# Side-chain swaps in a minibinder against a Mov34/MPN/PAD-1 family protein

The binder covered one face of a helix, together with neighbouring loops, on a Mov34/MPN/PAD-1 family protein from Alphaproteobacteria. This surface mixed exposed hydrophobic side chains with several arginines. Every structure and binding outcome described here was computed, and none was measured.

Target sequence, possibly a single domain: MTKLLLPNAVRAGIRTYLATRTDRNEHGGLLLGYRKAGAVEIKEATFPNRWDKASPIRFYRSAMGHRTMALREWIVSGGTIGWVGEWHSHPFGSSSPSSIDRNSWRAISNHTGEQMVFLIFGLEDVFVGAQFPRNGALRSLSLAEQSDDANLYQ

Starting 66-residue minibinder: MTVAEAEAAARRAQELPPGSPERKEGMRQILAGIFAIGQDPDANVSEEEKATVLHLLDVIRDAFLE

The predicted pose of the binder on its target:
């Protein structure tokens, strides 16, 4: 069973970022956090940079910048915070993943050899998924608990 | 720091003992240089240089796994 803990601060930071965008493009970044037995705890997100490309239907996250930031956090944390997933937005659609999203997620998880977690921010909703490696399944996770500090998905 | 300078610095740092504080400090400095390239709005980085940077990020990571 896969559990995902999404801190309210991380979700709010992404929502604040998206609220300040004036274009109609998708935006995104990495999710960094902890891997625990049966669970992923998100700690922070990265945000778009000058190397990224965006369109209304796809965000092209550049490894330049995002991987550098992820590696910095990994080093500073003594190896406990790592790359656990990706987030992006659907500015005018639902949070449902497209075939492009699903293919990208499969490739990411195959590359890392790890279960990877993925968030899509729609206008008012969030899709939460866990993609298993080696051409494994994509599991949609449902909101199980809300607290003052975090949402738990499973 | 340029991508070529970062690559050369990484090769020099790799001559230091595995796991040593000196090698790790060298790698931290190279990572800071790579980060600065990404922050420079005027930097032009070729596709070949992007591939080099991605390789260097792996080299840096490996130094902290020793």
């Amino acid at each position: 069973m896969t559990k995902l803990l999404l801190p309210n601060a991380v979700r709010a930071g992404i929502r604040t970022y998206l609220a300040t965008r004036t274009d109609r493009n998708e935006h995104g970044g990495l999710l960094l956090g902890y891997r625990k037995a049966g669970a992923v705890e998100i700690k922070e997100a990265t945000f778009p940079n000058r190397w990224d490309k965006a369109s209304p239907i796809r965000f092209y996250r550049s490894a330049m910048g995002h991987r550098t930031m992820a590696l910095r956090e990994w080093i500073v944390s003594g190896g406990t915070i790592g790359w656990v997933g990706e987030w992006h937005s659907h500015p005018f659609g639902s949070s449902s993943p497209s075939s492009i999203d699903r293919n990208s997620w499969r490739a990411i998880s195959n590359h890392t050899g790890e279960q990877m977690v993925f968030l899509i921010f729609g206008l008012e909703d969030v899709f939460v998924g866990a993609q298993f490696p080696r051409n494994g399944a994509l599991r949609s996770l449902s909101l199980a608990e809300q607290s003052d500090d975090a949402n738990l998905y499973q | 720091m340029t991508v070529a300078e970062a690559e050369a610095a990484a090769r020099r740092a790799q001559e230091l003992p595995p796991g040593s504080p000196e090698r790790k400090e060298g790698m931290r400095q190279i990572l800071a240089g790579i980060f600065a390239i990404g922050q420079d709005p005027d930097a032009n980085v070729s596709e070949e240089e992007k591939a080099t940077v991605l390789h260097l990020l792996d080299v840096i990571r490996d130094a902290f796994l020793e």

The target helix presented R67, T68, M69, L71, R72, W74 and I75, while its loops supplied R50, W51, A63, M64 and G65. The binder met them with helix 2, helix 3 and the connecting loop. Each variant was compared with its parent, the best design up to that point.

## K50->R

Binder K50, in helix 3, lay against target W51 and M64. With arginine there, the variant came out far behind in the prediction. The new side chain found no lasting partner, and binder R61 lost contact with target W74. The broad guanidinium group may have fitted poorly where the slimmer lysine had rested.

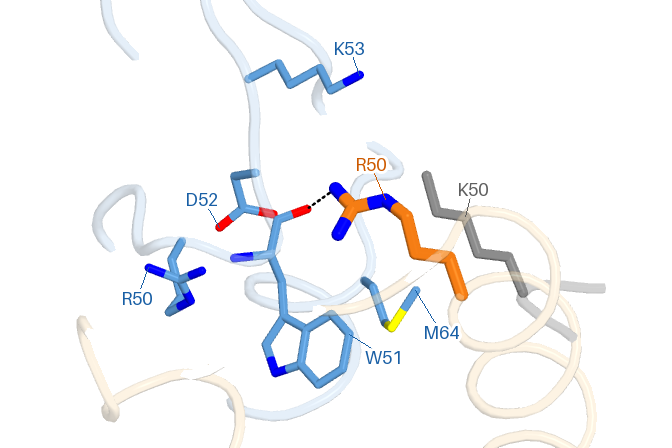
Binder K50->R near target R50, W51 and M64, with the old side chain gray, the new one orange and target residues blue. Only one of the repeated predictions is pictured each time, with dashes for its possible hydrogen bonds; only those that persist from model to model count as bonds in the text.

## V45->M

V45, in the binder loop, only grazed target W51. Swapping it for methionine gave a poorer predicted binder. M45 reached both W51 and M64, so the added contact did not explain the result.

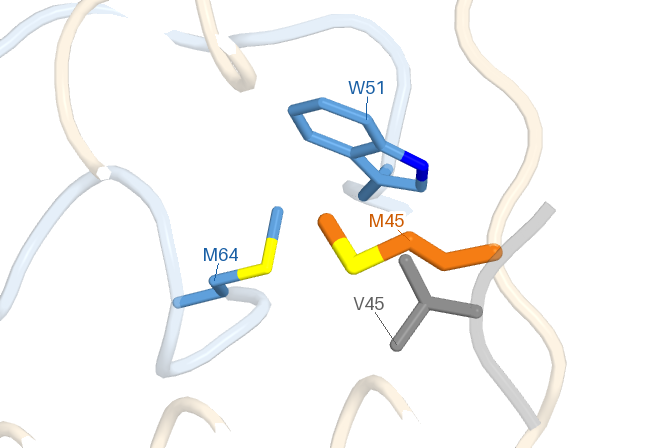
Binder V45->M with target W51 and M64.

## L57->T and F64->Y

In binder helix 3, L57 rested on target R67, T68 and L71, and F64 on W74 and I75. The double swap finished level with the parent in the prediction and was not kept. T57 gave up T68 but hydrogen-bonded to R67, Y64 retained both partners, and binder V45 gained contact with target M64. Gains and losses may have cancelled.

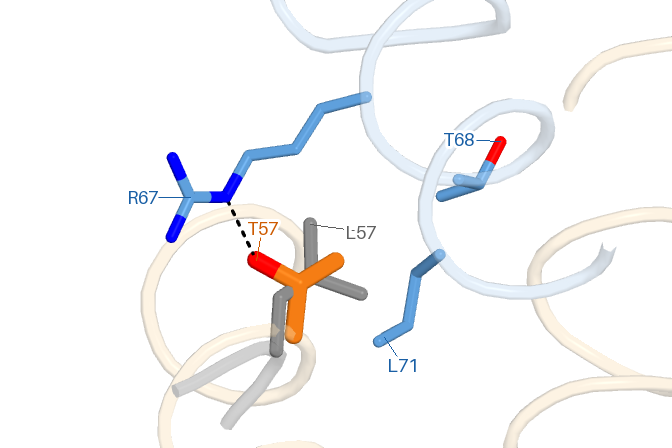
Binder L57->T with target R67, T68 and L71.

## F35->H

F35, in binder helix 2, lay across target T68 and R72. The histidine variant was a better predicted binder and became the parent. H35 preserved both contacts and added a hydrogen bond to R72. A smaller ring with a nitrogen able to accept a hydrogen bond plausibly suited these polar neighbours.

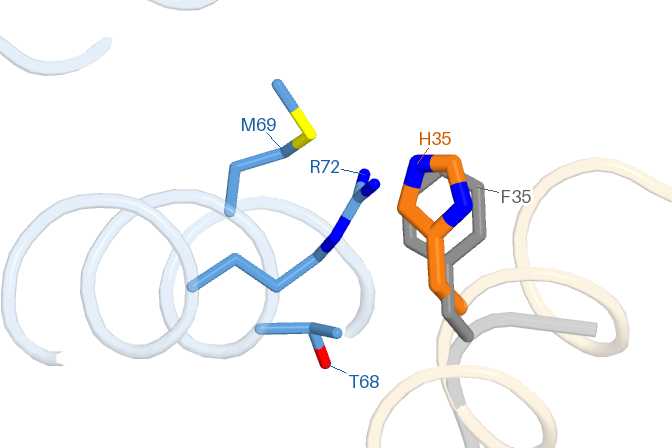
Binder F35->H with target T68, M69 and R72.

## I34->M

Binder I34, in helix 2, made only marginal contact with target T68. Methionine put the variant far behind in the prediction. Its own contact remained marginal, while binder L31 reached T68 and H35 lost its hydrogen bond to R72. These shifts suggested that isoleucine helped position the helix.

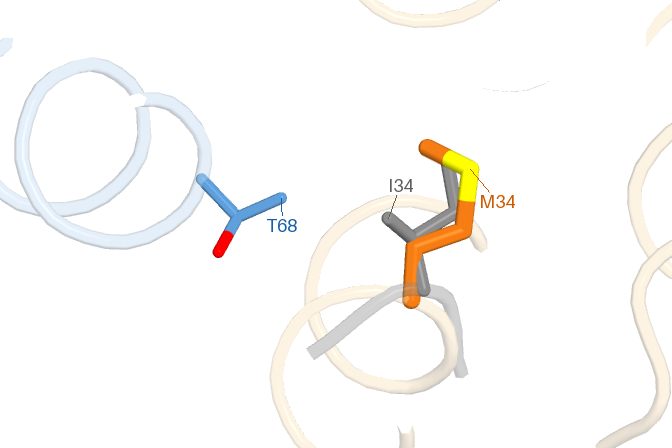
Binder I34->M with target T68.

## A43->D and V45->L

In the binder loop, A43 made a backbone hydrogen bond with target R50, and V45 in this parent leaned on W51. Together the swaps came out ahead in the prediction, and both were carried forward. D43 kept the backbone bond, L45 brushed W51 and M64, and binder K50 lost contact with W51. A negative charge near target R50 may have helped, but no salt bridge appeared and neither swap was tested alone.

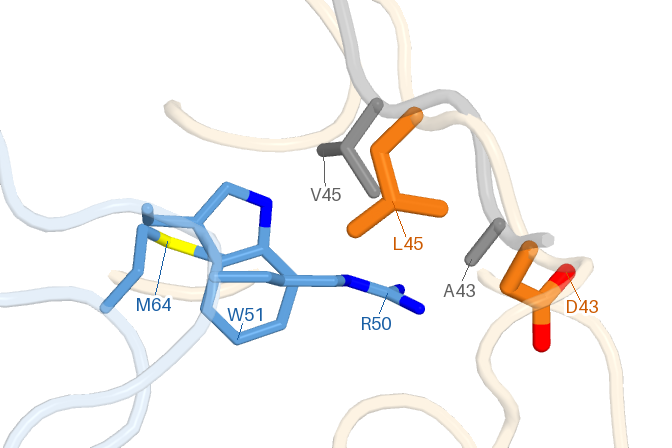
Binder A43->D and V45->L with target R50, W51 and M64.

## I60->Y

I60, in binder helix 3, sat against target L71. Tyrosine made the variant a much poorer predicted binder. Its placement was too uncertain for contacts to be assigned, although a large ring may simply have been hard to accommodate beside L71.

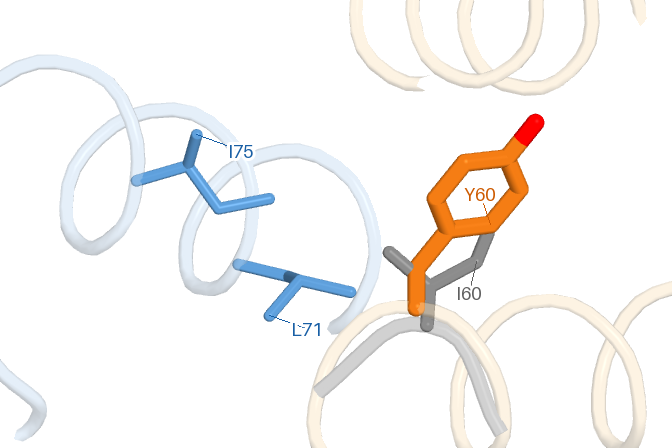
Binder I60->Y with target L71 and I75.

## G38->E

G38, in binder helix 2, scarcely reached target R50 and W51. The glutamate variant came out ahead in the prediction and took over as parent. E38 lay against W51 and T68 and hydrogen-bonded to both T68 and the backbone of G65. It appeared to fill space that glycine had left empty, bringing a carboxylate to polar groups where the target loop approached the helix.

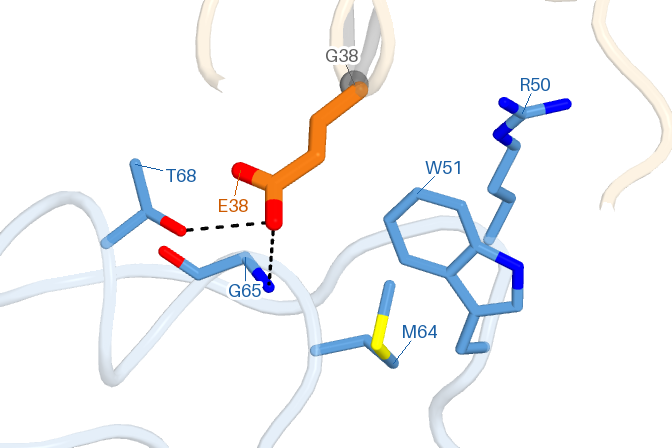
Binder G38->E with target W51, G65 and T68.

## F64->I

Binder F64, near the end of helix 3, covered target W74 and I75. Isoleucine left predicted binding essentially unchanged, and the parent was retained. I64 touched the same pair, and binder R28 gained contact with I75. The site seemed to accept a hydrophobic side chain with or without a ring.

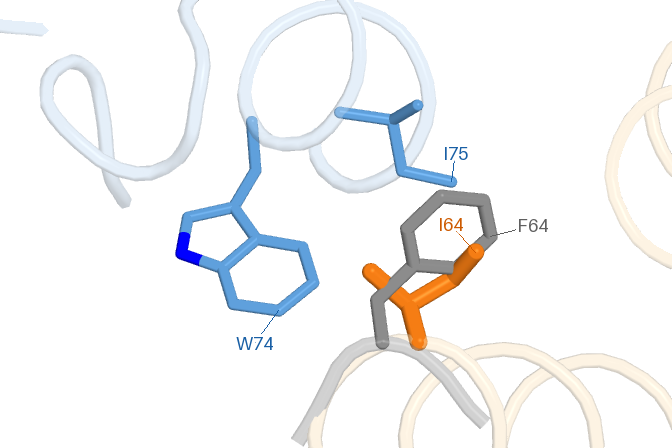
Binder F64->I with target W74 and I75.

## E38->F

Binder E38 contacted target W51 and held hydrogen bonds to G65 and T68. With phenylalanine in its place, the variant fell far behind in the prediction. F38 rested on M64, G65 and T68 but formed neither bond, suggesting that nonpolar bulk could not replace the carboxylate.

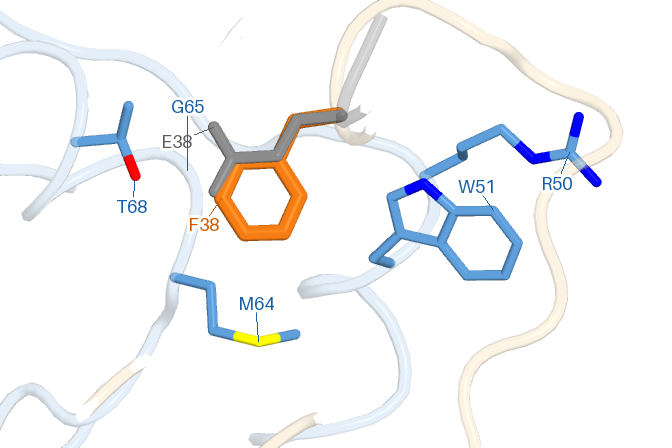
Binder E38->F with target M64, G65 and T68.

## E38->R

The same glutamate, bonded to target G65 and T68, was next swapped for arginine. The result was a far poorer predicted binder. R38 touched W51 and G65 without either hydrogen bond, although binder D43 and L45 settled against W51. Arginine donates hydrogen bonds where glutamate accepts them, and its positive charge was probably unwelcome near target R50.

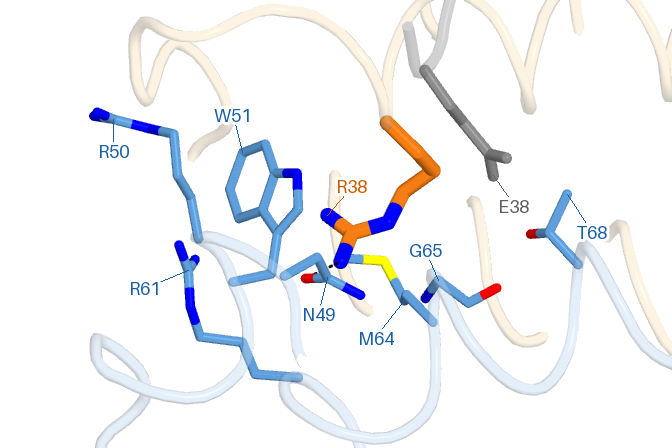
Binder E38->R with target R50, W51, G65 and T68.

## R28->Y

R28, in binder helix 2, had only a faint contact with target I75. The tyrosine variant came out about even in the prediction and was set aside. Y28 lay on I75 and V76, but binder H35 lost both its packing and its hydrogen bond with R72, possibly offsetting the gain.

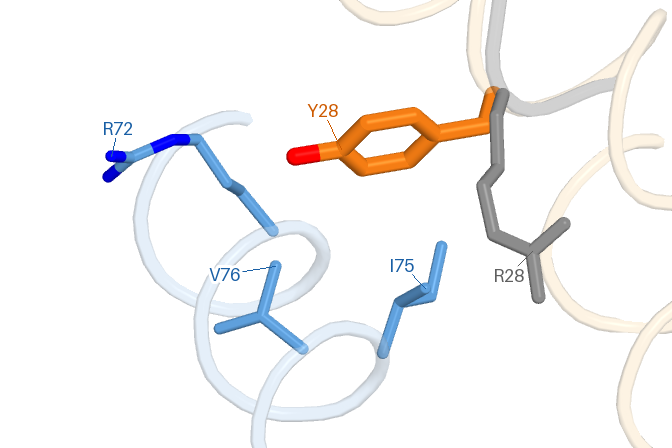
Binder R28->Y with target R72, I75 and V76.

## I34->S

Binder I34, which grazed target T68, was swapped for serine. This variant was a poorer predicted binder. S34 made no consistent target contact, and H35 lost its bond to R72. Binder E38 left W51 for M64 and a backbone hydrogen bond with R50, while L45 moved against W51. As with methionine, the rearrangement hinted that isoleucine supported its neighbours.

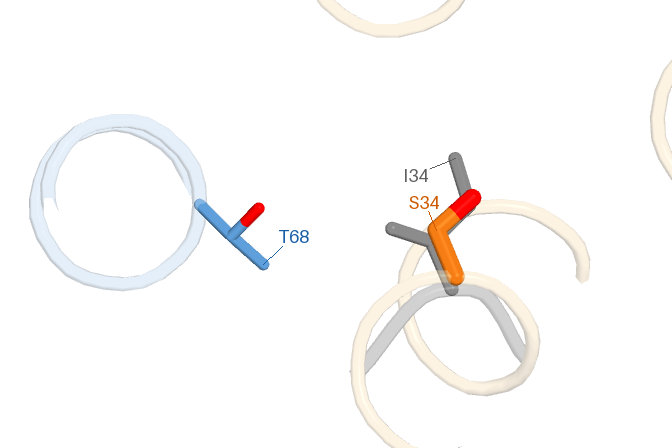
Binder I34->S with target T68.

## H35->Y

Binder H35 touched target T68 and R72 and hydrogen-bonded to the latter. Tyrosine came out neither ahead nor behind in the prediction, so histidine stayed. Y35 contacted only T68. The bond to R72 was therefore apparently dispensable in this parent, and its loss alone seemed insufficient to explain the results at position 34.

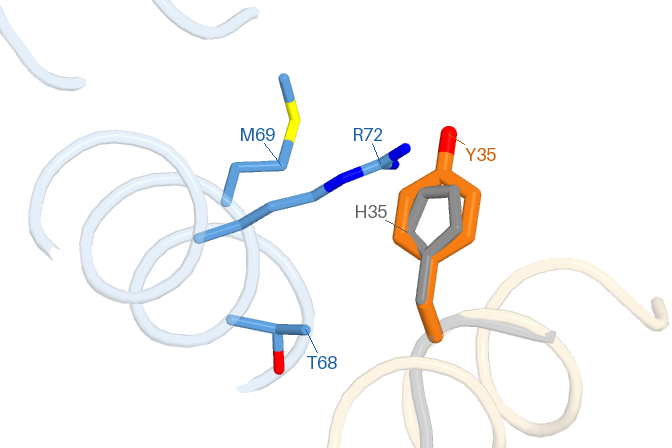
Binder H35->Y with target T68, M69 and R72.

## D42->E and L57->M

D42, in the binder loop, had no regular target partner, while L57 in helix 3 lay on target R67, T68 and L71. The paired swaps made no appreciable difference to predicted binding and were not adopted. E42 just reached R50, M57 kept all of leucine's partners, and binder L54 gained a backbone hydrogen bond with R67. Both swaps were conservative, which probably accounted for the tie.

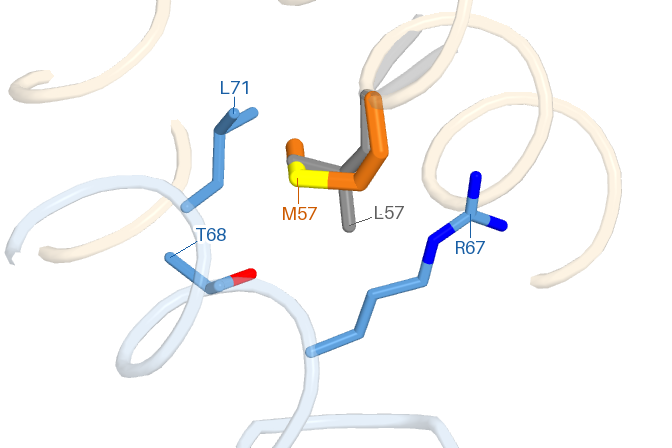
Binder L57->M with target R67, T68 and L71.

## H35->A and E38->Y

In binder helix 2, H35 engaged target T68 and R72, and E38 engaged W51, G65 and T68. Replacing both gave a much poorer predicted binder. A35 hardly reached its former partners. Y38 touched W51, M64, G65 and T68 and hydrogen-bonded to T68 and the M64 backbone, but not to G65. Losing either the histidine ring or the carboxylate could have been responsible.

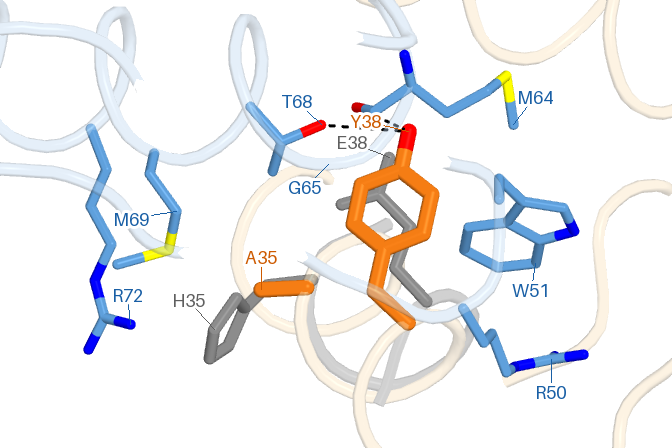
Binder H35->A and E38->Y with target W51, M64, G65, T68 and R72.

## The resulting design

The best design carried F35->H, G38->E, A43->D and V45->L. It came out far ahead of the start in the prediction, with a confidently modelled interface.

Final sequence: MTVAEAEAAARRAQELPPGSPERKEGMRQILAGIHAIEQDPDDNLSEEEKATVLHLLDVIRDAFLE

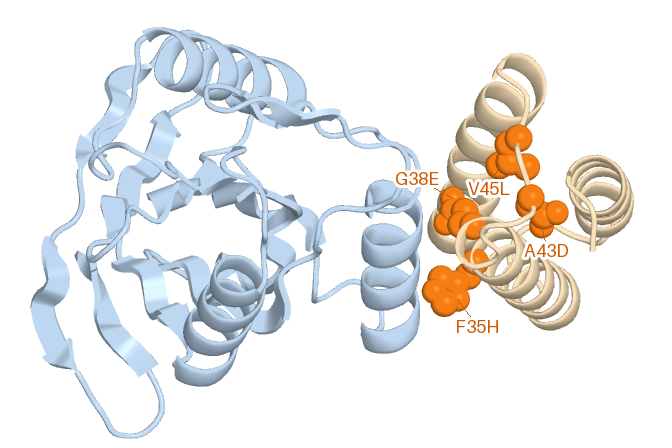
The whole final complex, with the target pale blue, the binder pale orange and side chains that differ from the start as orange spheres.

## What the predictions favored

Binder helix 3 carried a largely hydrophobic interface, with V53 and L54 on target M64, L57 and I60 on L71, and F64 and L65 on W74. Binder R61 lay over L71 and W74, and D58 formed a salt bridge with target R67. The predictions favored lysine over arginine at binder position 50 and isoleucine over tyrosine at 60. Position 64 tolerated isoleucine, and paired swaps suggested some latitude at 57.

In helix 2, where L31 covered target L71 and R72, the predictions favored glutamate at 38, bonded to target T68 and the G65 backbone. They also favored a ring with a polar group at 35, either histidine or tyrosine. Phenylalanine or arginine at 38 was best avoided, as was methionine or serine in place of I34.

The binder loop held target R50 through backbone hydrogen bonds from D40, P41 and D43. Here the predictions favored aspartate at 43 paired with leucine at 45, and disfavored methionine at 45. Across the site, well-placed polar groups on a preserved hydrophobic surface appeared to serve better than added bulk.